# Shaping a minibinder against a polymerase nucleotidyl transferase domain

A protein surface that mixes greasy side chains with charged ones poses an awkward chemical problem. Covering the nonpolar groups is favorable, but it can also strip water from nearby charges, which then need new partners. The target here, a polymerase nucleotidyl transferase domain-containing protein from Ignavibacteriota, has such a site: a helix with hydrophobic residues among lysines and arginines, beside strands and loops bearing aspartates and a tyrosine.

The target sequence: MYSKENVETIIRSFLEAIQNEIHVDGVYLFGSYAKGTPSKYSDIDLAIVSRDFEGIRFFDRKRLIKYIVKVNTDIQLHPFKTDYFTTDDPFVEEIIRTGIRFN

The starting minibinder, 70 residues long: QYSYAELVEKGAELLAELIKDPEKLEAFFAAHPESKRKFDIFLRAARGYETREDAEEYLLKLVIIAIKNQ

In silico complex, binder last:
């Protein structure tokens, strides 16, 4: 289980690792770490918004999995193409409402 | 030591064996109880929009961890 400061460091290390791969338009921490209720085995749920994503979760996650392996495997990536990141999507609405923005 | 791209490739190969053979998948989780706990928590936290492909991708990550730690 990570402290708040450790989660922030992990997120920033991940953003640094991917900066030359994609243009990051938004970063949100959500889920148990954002709610303050993590367990020992909780993932760090991280939404990344980018104009460079295709908009297909499988391909957008696969593109970045090597950076997750490099930085911290507890990161659970949730990619969103920027044009699709709207509150019309109930998942996006939840992330914006309950999450913590980092950029 | 494998490059990160090689770890992903080897992980995908092992994953393909595990998903088609329930006994091998059970043996993997028995050998990696930490991975089993993470997978169970992932499944419990899954939202209505997560799919079988999302679960297989998560399992891929766990398999890569196991290979990396060998």
């Amino acid at each position: 289980m990570y402290s708040k400061e450790n989660v922030e460091t992990i997120i920033r290390s991940f953003l640094e690792a991917i900066q030359n791969e994609i243009h990051v338009d938004g970063v949100y921490l959500f889920g148990s770490y954002a709610k303050g209720t993590p367990s020992k085995y909780s993932d760090i749920d991280l939404a990344i918004v980018s104009r460079d994503f295709e908009g297909i979760r499988f391909f957008d996650r696969k593109r970045l999995i090597k950076y997750i392996v490099k930085v911290n495997t507890d990161i659970q990536l949730h990619p969103f193409k920027t044009d699709y990141f709207t509150t019309d999507d109930p998942f996006v609405e939840e992330i914006i409402r309950t999450g913590i923005r980092f950029n | 030591q494998y490059s990160y791209a090689e770890l992903v490739e080897k992980g995908a190969e092992l994953l393909a064996e595990l998903i088609k053979d329930p006994e091998k998948l059970e043996a993997f989780f028995a050998a990696h109880p930490e991975s089993k706990r993470k997978f169970d928590i992932f499944l419990r936290a899954a939202r209505g929009y997560e799919t079988r492909e999302d679960a297989e991708e998560y399992l891929l990550k766990l398999v890569i961890i196991a290979i990396k730690n060998q």

Every structure here is predicted, and every statement about binding is inferred from those predictions rather than measured. Each design in this ranked series is compared with the parent sequence, meaning the best one up to that point.

## Y to K at position 49 and E to F at position 50

Both substitutions fall in a binder loop. Y49 rests against target F91 and makes a backbone hydrogen bond to target R57, while E50 only grazes target R57 and H78.

Predicted affinity decreases, and the starting design remains the parent sequence. The variant cannot be placed reliably on the target, so its contacts are unknown. Losing an aromatic partner for F91 could hurt, as could removing an acid near R57, but the effects cannot be separated.

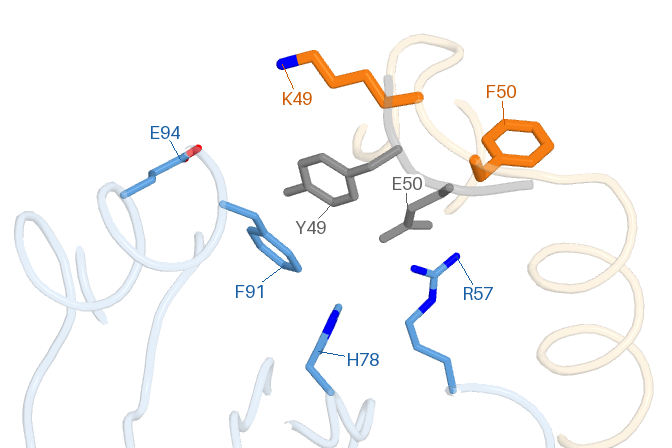
Y to K at position 49 and E to F at position 50 are overlaid on the parent pose, with old side chains in gray, new ones in orange, and target R57, H78, F91 and E94 in blue. Here and below, any dashes link polar atoms that lie close in one sampled model; the text goes by what most predictions agree on, which may be fewer bonds.

## L to K at position 60

Binder L60, on helix 4, lies against target I65. With lysine there, the design is expected to be a weaker binder and is set aside. No dependable bound structure emerges. A likely reason is that lysine brings a charge to a hydrophobic contact, where shedding its water is costly.

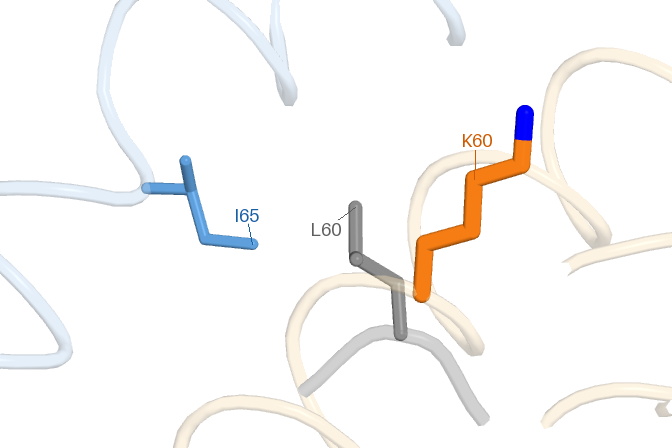
L to K at position 60 is overlaid on the parent pose beside target I65.

## I to F at position 41

On helix 3, binder I41 touches Y41, a tyrosine in a target loop. The modelled interface improves with phenylalanine, and the substitution is carried forward.

Binder F41 meets the same tyrosine, while binder E34 loses contact with it. The ring may suit its aromatic neighbor, or the helix may benefit from losing a beta-branched residue, whose side chain forks close to the backbone. The contacts do not settle which.

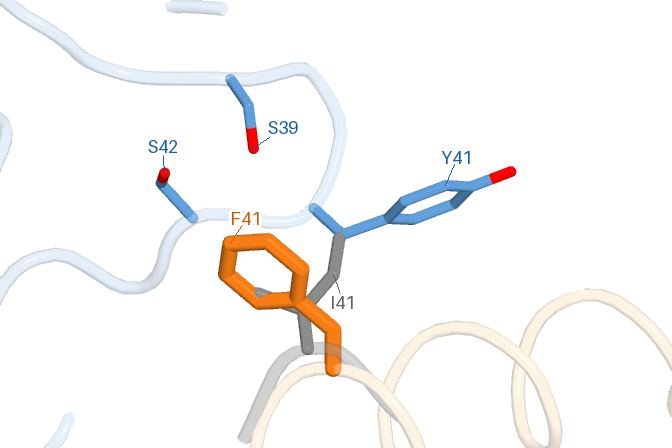
I to F at position 41 is shown with target S39, Y41 and S42.

## Y to K at position 49 and K to L at position 61

This design replaces binder Y49, which contacts target R57 and F91, together with K61 on helix 4. That lysine forms a salt bridge with target D43 and hydrogen bonds to target Q76 and the backbone of T73 and I75.

The modelled interaction gets much weaker, and neither substitution is kept. The bound arrangement is uncertain, but leucine's side chain cannot make any of those polar bonds, which plausibly contributes. With position 49 also changed, the loss cannot be assigned to position 61 alone.

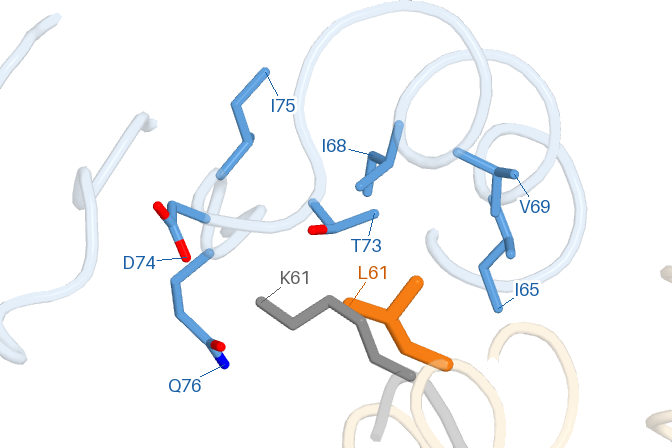
K to L at position 61 is shown with target residues including I65, T73, D74, I75 and Q76.

## A to D at position 5

Binder A5 sits on helix 1 and has no consistent contact with the target. Predicted affinity is higher with aspartate, so D5 joins the parent sequence.

The new carboxylate forms a salt bridge with target K66. Elsewhere, binder K68 settles against target V69, and binder K38 loses its salt bridge to target D43. An acid facing this lysine-rich target helix is a reasonable, though unproven, explanation for the gain.

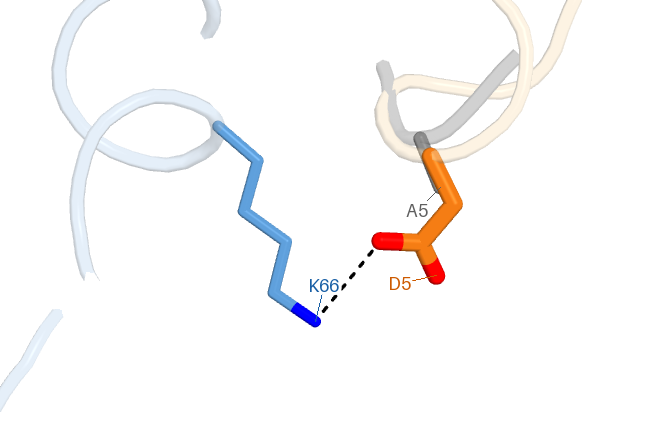
A to D at position 5 is shown with target K66.

## L to H at position 15 and E to S at position 57

Binder L15, on helix 1, makes no lasting target contact. Binder E57, on helix 4, lies against target F58 and R61 and forms a salt bridge with the arginine.

Predicted affinity increases sharply, and both substitutions are carried forward. H15 now reaches target F58, while S57 still touches that ring and hydrogen bonds to target R61. Farther away, binder K38 regains its salt bridge with target D43 and bonds to the backbone of target Y41, and binder F41 adds contact with target S42.

Histidine may help enclose F58 while the smaller serine lets the helices sit closer. Neither substitution is tested alone, so the credit belongs to the pair.

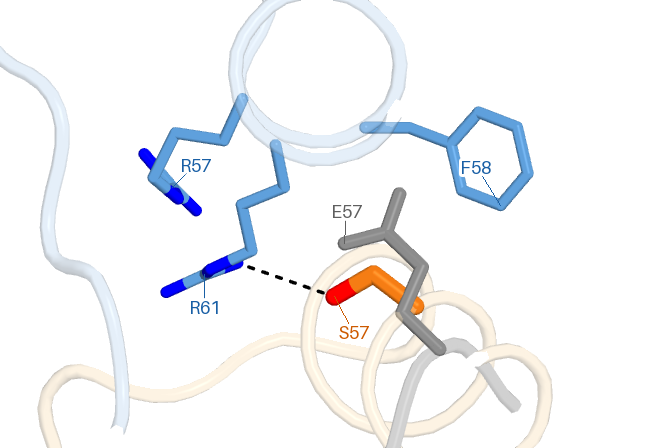
E to S at position 57 is shown with target R57, F58 and R61.

## D to G at position 5

Glycine replaces binder D5, the salt bridge partner of target K66. Predicted affinity is essentially unchanged, and the parent sequence keeps its aspartate.

G5 has no regular contact with the target, so the bridge appears dispensable in this background. An exposed ion pair competes with water, and this one may matter less now that positions 15 and 57 have changed.

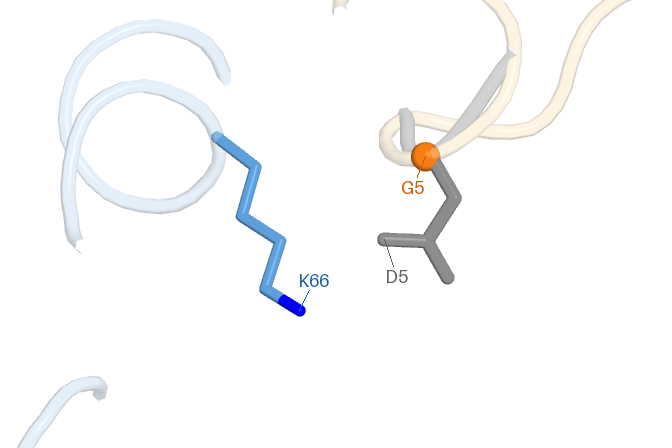
D to G at position 5 is shown with target K66.

## T to Y at position 51

Binder T51 hydrogen bonds to target R57 from a loop. With tyrosine in its place, the modelled interface deteriorates, so threonine stays.

Y51 finds no stable partner. Nearby, binder Y49 loses its contact with target P90 and its hydrogen bond to target E94, and binder K38 loses its bond to the backbone of target Y41. New contacts from binder E56 to target F58 and binder S57 to target R61 evidently do not compensate. The bulky ring may disturb how the whole loop sits.

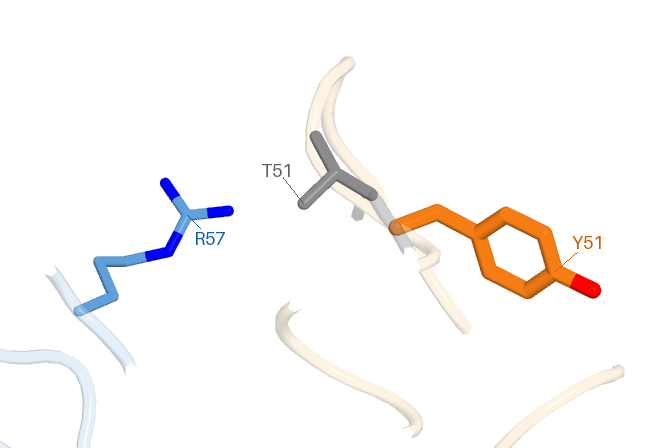
T to Y at position 51 is shown with target R57.

## F to Y at position 42

Binder F42, on helix 3, only brushes target Q76. Adding a hydroxyl leaves the modelled interaction about as strong as before, and the parent sequence stands.

Y42 makes the same marginal contact. Binder T51 and E53 lose interactions with target R57, and binder S57 loses its hydrogen bond to target R61. None of these seems essential, which suggests that tyrosine at position 51 costs more than just a hydrogen bond.

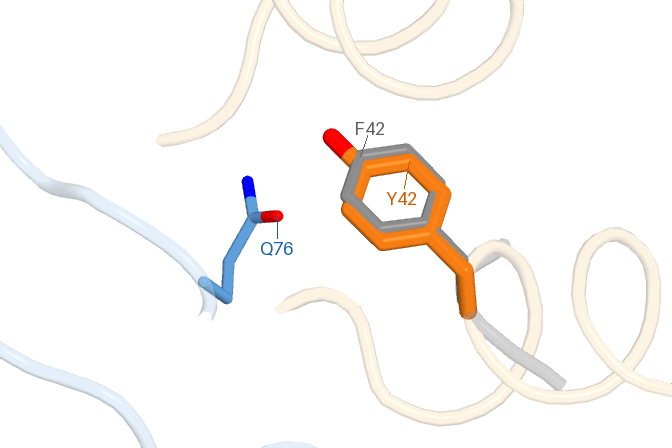
F to Y at position 42 is shown with target Q76.

## L to K at position 60 in the updated parent sequence

Binder L60 now nestles among target F58, K62 and I65. This time, lysine makes predicted affinity much lower, and leucine is retained.

Again there is no trustworthy pose to inspect. The substitution would put a positive charge between hydrophobic side chains and beside a target lysine. Leucine's fuller set of neighbors in this parent sequence may explain the larger penalty.

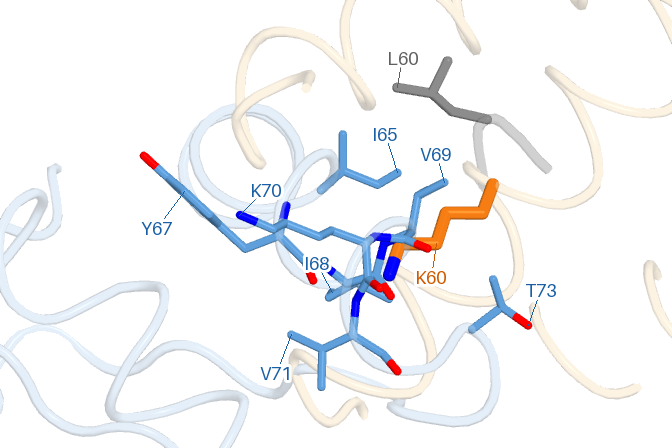
L to K at position 60 is overlaid on the parent pose, with target residues including I65, I68, V69 and K70.

## F to Q at position 41

Binder F41 lies against target Y41 and S42. Swapping it for glutamine makes little difference to predicted affinity, and the substitution is not adopted.

Q41 still touches the target tyrosine and adds a hydrogen bond to its backbone, while binder K38 stops leaning on that residue. An aromatic ring is apparently not required here.

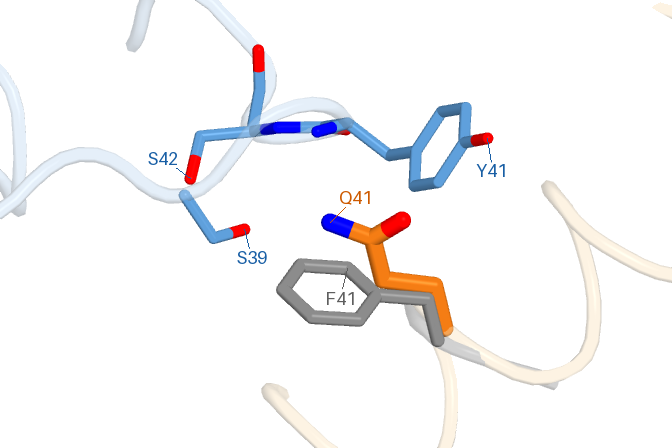
F to Q at position 41 is shown with target S39, Y41 and S42.

## F to S at position 41

The same binder phenylalanine, next to target Y41 and S42, now becomes serine. The modelled interface holds about level, and F41 remains.

S41 hardly reaches the target tyrosine, so extensive packing seems unnecessary in this background. The earlier gain may owe more to removing isoleucine than to adding a ring, although the parent sequence has since changed.

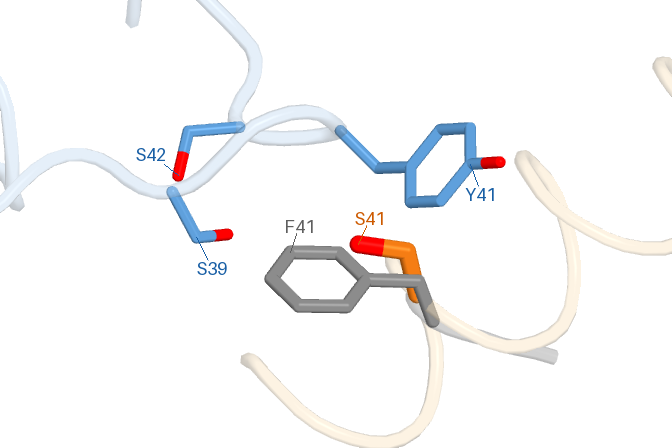
F to S at position 41 is shown with target S39, Y41 and S42.

## V to W at position 8

Binder V8, on helix 1, fits against target I65 and K66. The tryptophan design is expected to be a far weaker binder and is dropped.

W8 contacts target K62 and I65, and binder Y4 picks up target K66. However, binder D5 loses its salt bridge to K66, binder H15 leaves target F58, and binder K38 loses its hydrogen bond to the backbone of target Y41. The large indole probably acts as a wedge, shifting helix 1 and disrupting contacts well beyond its own position.

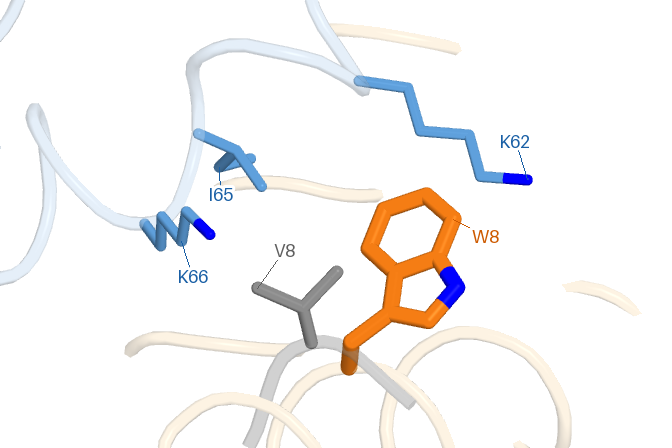
V to W at position 8 is shown with target K62, I65 and K66.

## R to K at position 47

From a binder loop, R47 forms a salt bridge with D45 on a target strand. Predicted affinity stays about the same with lysine, so the parent sequence keeps arginine.

K47 preserves the bridge and also touches target F30. Either positive side chain appears able to serve.

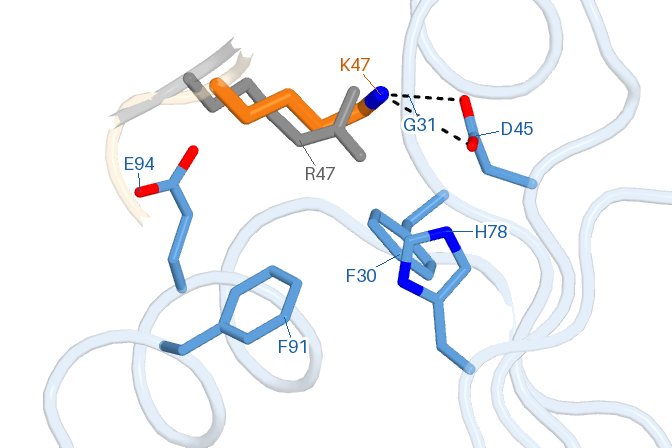
R to K at position 47 is shown with target residues including F30, D45 and H78.

## E to Q at position 53

Binder E53, on helix 4, rests against target R57 and F58 and hydrogen bonds to their backbone. The modelled interaction is neither clearly stronger nor weaker with glutamine, and E53 stays.

Q53 keeps the backbone bonds and the packing against R57. It no longer leans on target F58, but binder E56 now does, and binder S57 gains packing against target R61. Hydrogen bonding seems more relevant here than negative charge.

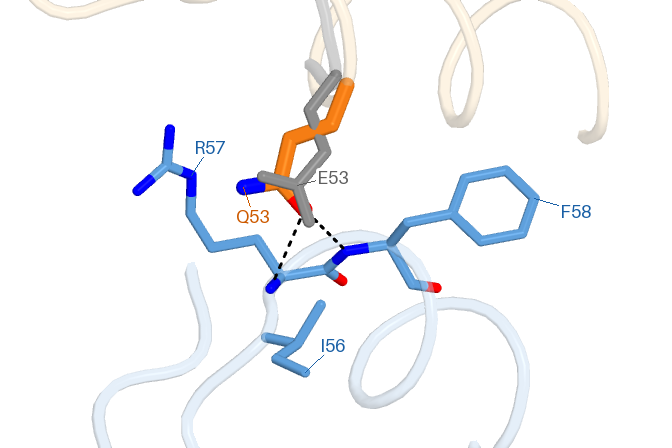
E to Q at position 53 is shown with target I56, R57 and F58.

## F to T at position 42

Threonine replaces binder F42, which has only a glancing contact with target Q76. Predicted affinity is lower, and the substitution is left behind.

T42 gains a hydrogen bond to target D43, but binder Y58 loses both its hydrogen bond and its packing with that aspartate. Binder K38 also loses packing against target Y41. Since tyrosine is tolerated at position 42, a large ring there may support the neighbors that engage the target.

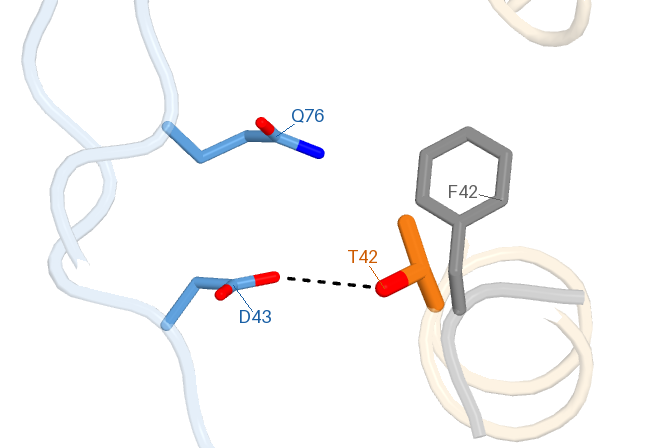
F to T at position 42 is shown with target D43 and Q76.

## The resulting design

The best design combines A to D at position 5, L to H at position 15, I to F at position 41 and E to S at position 57. Its interface is confidently modelled, and its predicted affinity is far higher than that of the starting design.

The final sequence: QYSYDELVEKGAELHAELIKDPEKLEAFFAAHPESKRKFDFFLRAARGYETREDAESYLLKLVIIAIKNQ

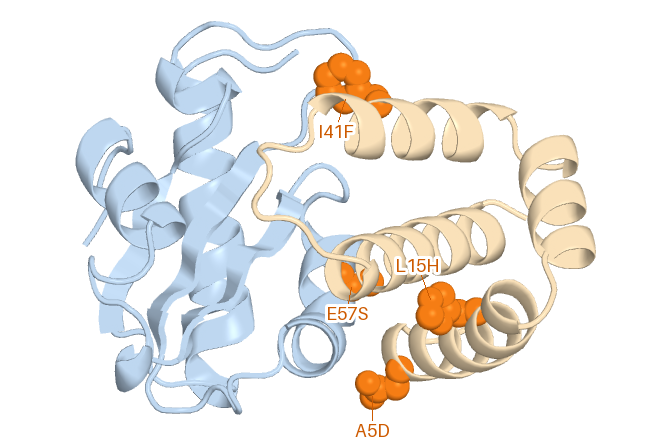
The final complex is shown with the target in pale blue, the binder in pale orange, and side chains that differ from the start as orange spheres.

## What this target wants from a binder

The predictions favor close-fitting, mostly nonpolar cover for target F58, I65 and V69, supplied by binder Y4, V8, L60 and I64. Leucine suits position 60 and a compact side chain suits position 8. Around target F58, binder H15 and S57 are favored as a pair.

Polar partners surround this patch. Binder K61 bonds to target Q76 and the nearby backbone, binder K38 and Y58 engage target D43, and binder D54 pairs with target R57 and R61. Binder Y49 covers target P90 and F91. None of these binder positions is varied alone, so their individual importance remains an inference.

The models allow latitude elsewhere in the binder: aspartate or glycine at position 5, phenylalanine, glutamine or serine at 41, arginine or lysine at 47, and glutamate or glutamine at 53. They disfavor lysine at 60, bulky rings at 8 or 51, threonine in place of the aromatic residue at 42, and lysine at 49 combined with either phenylalanine at 50 or leucine at 61.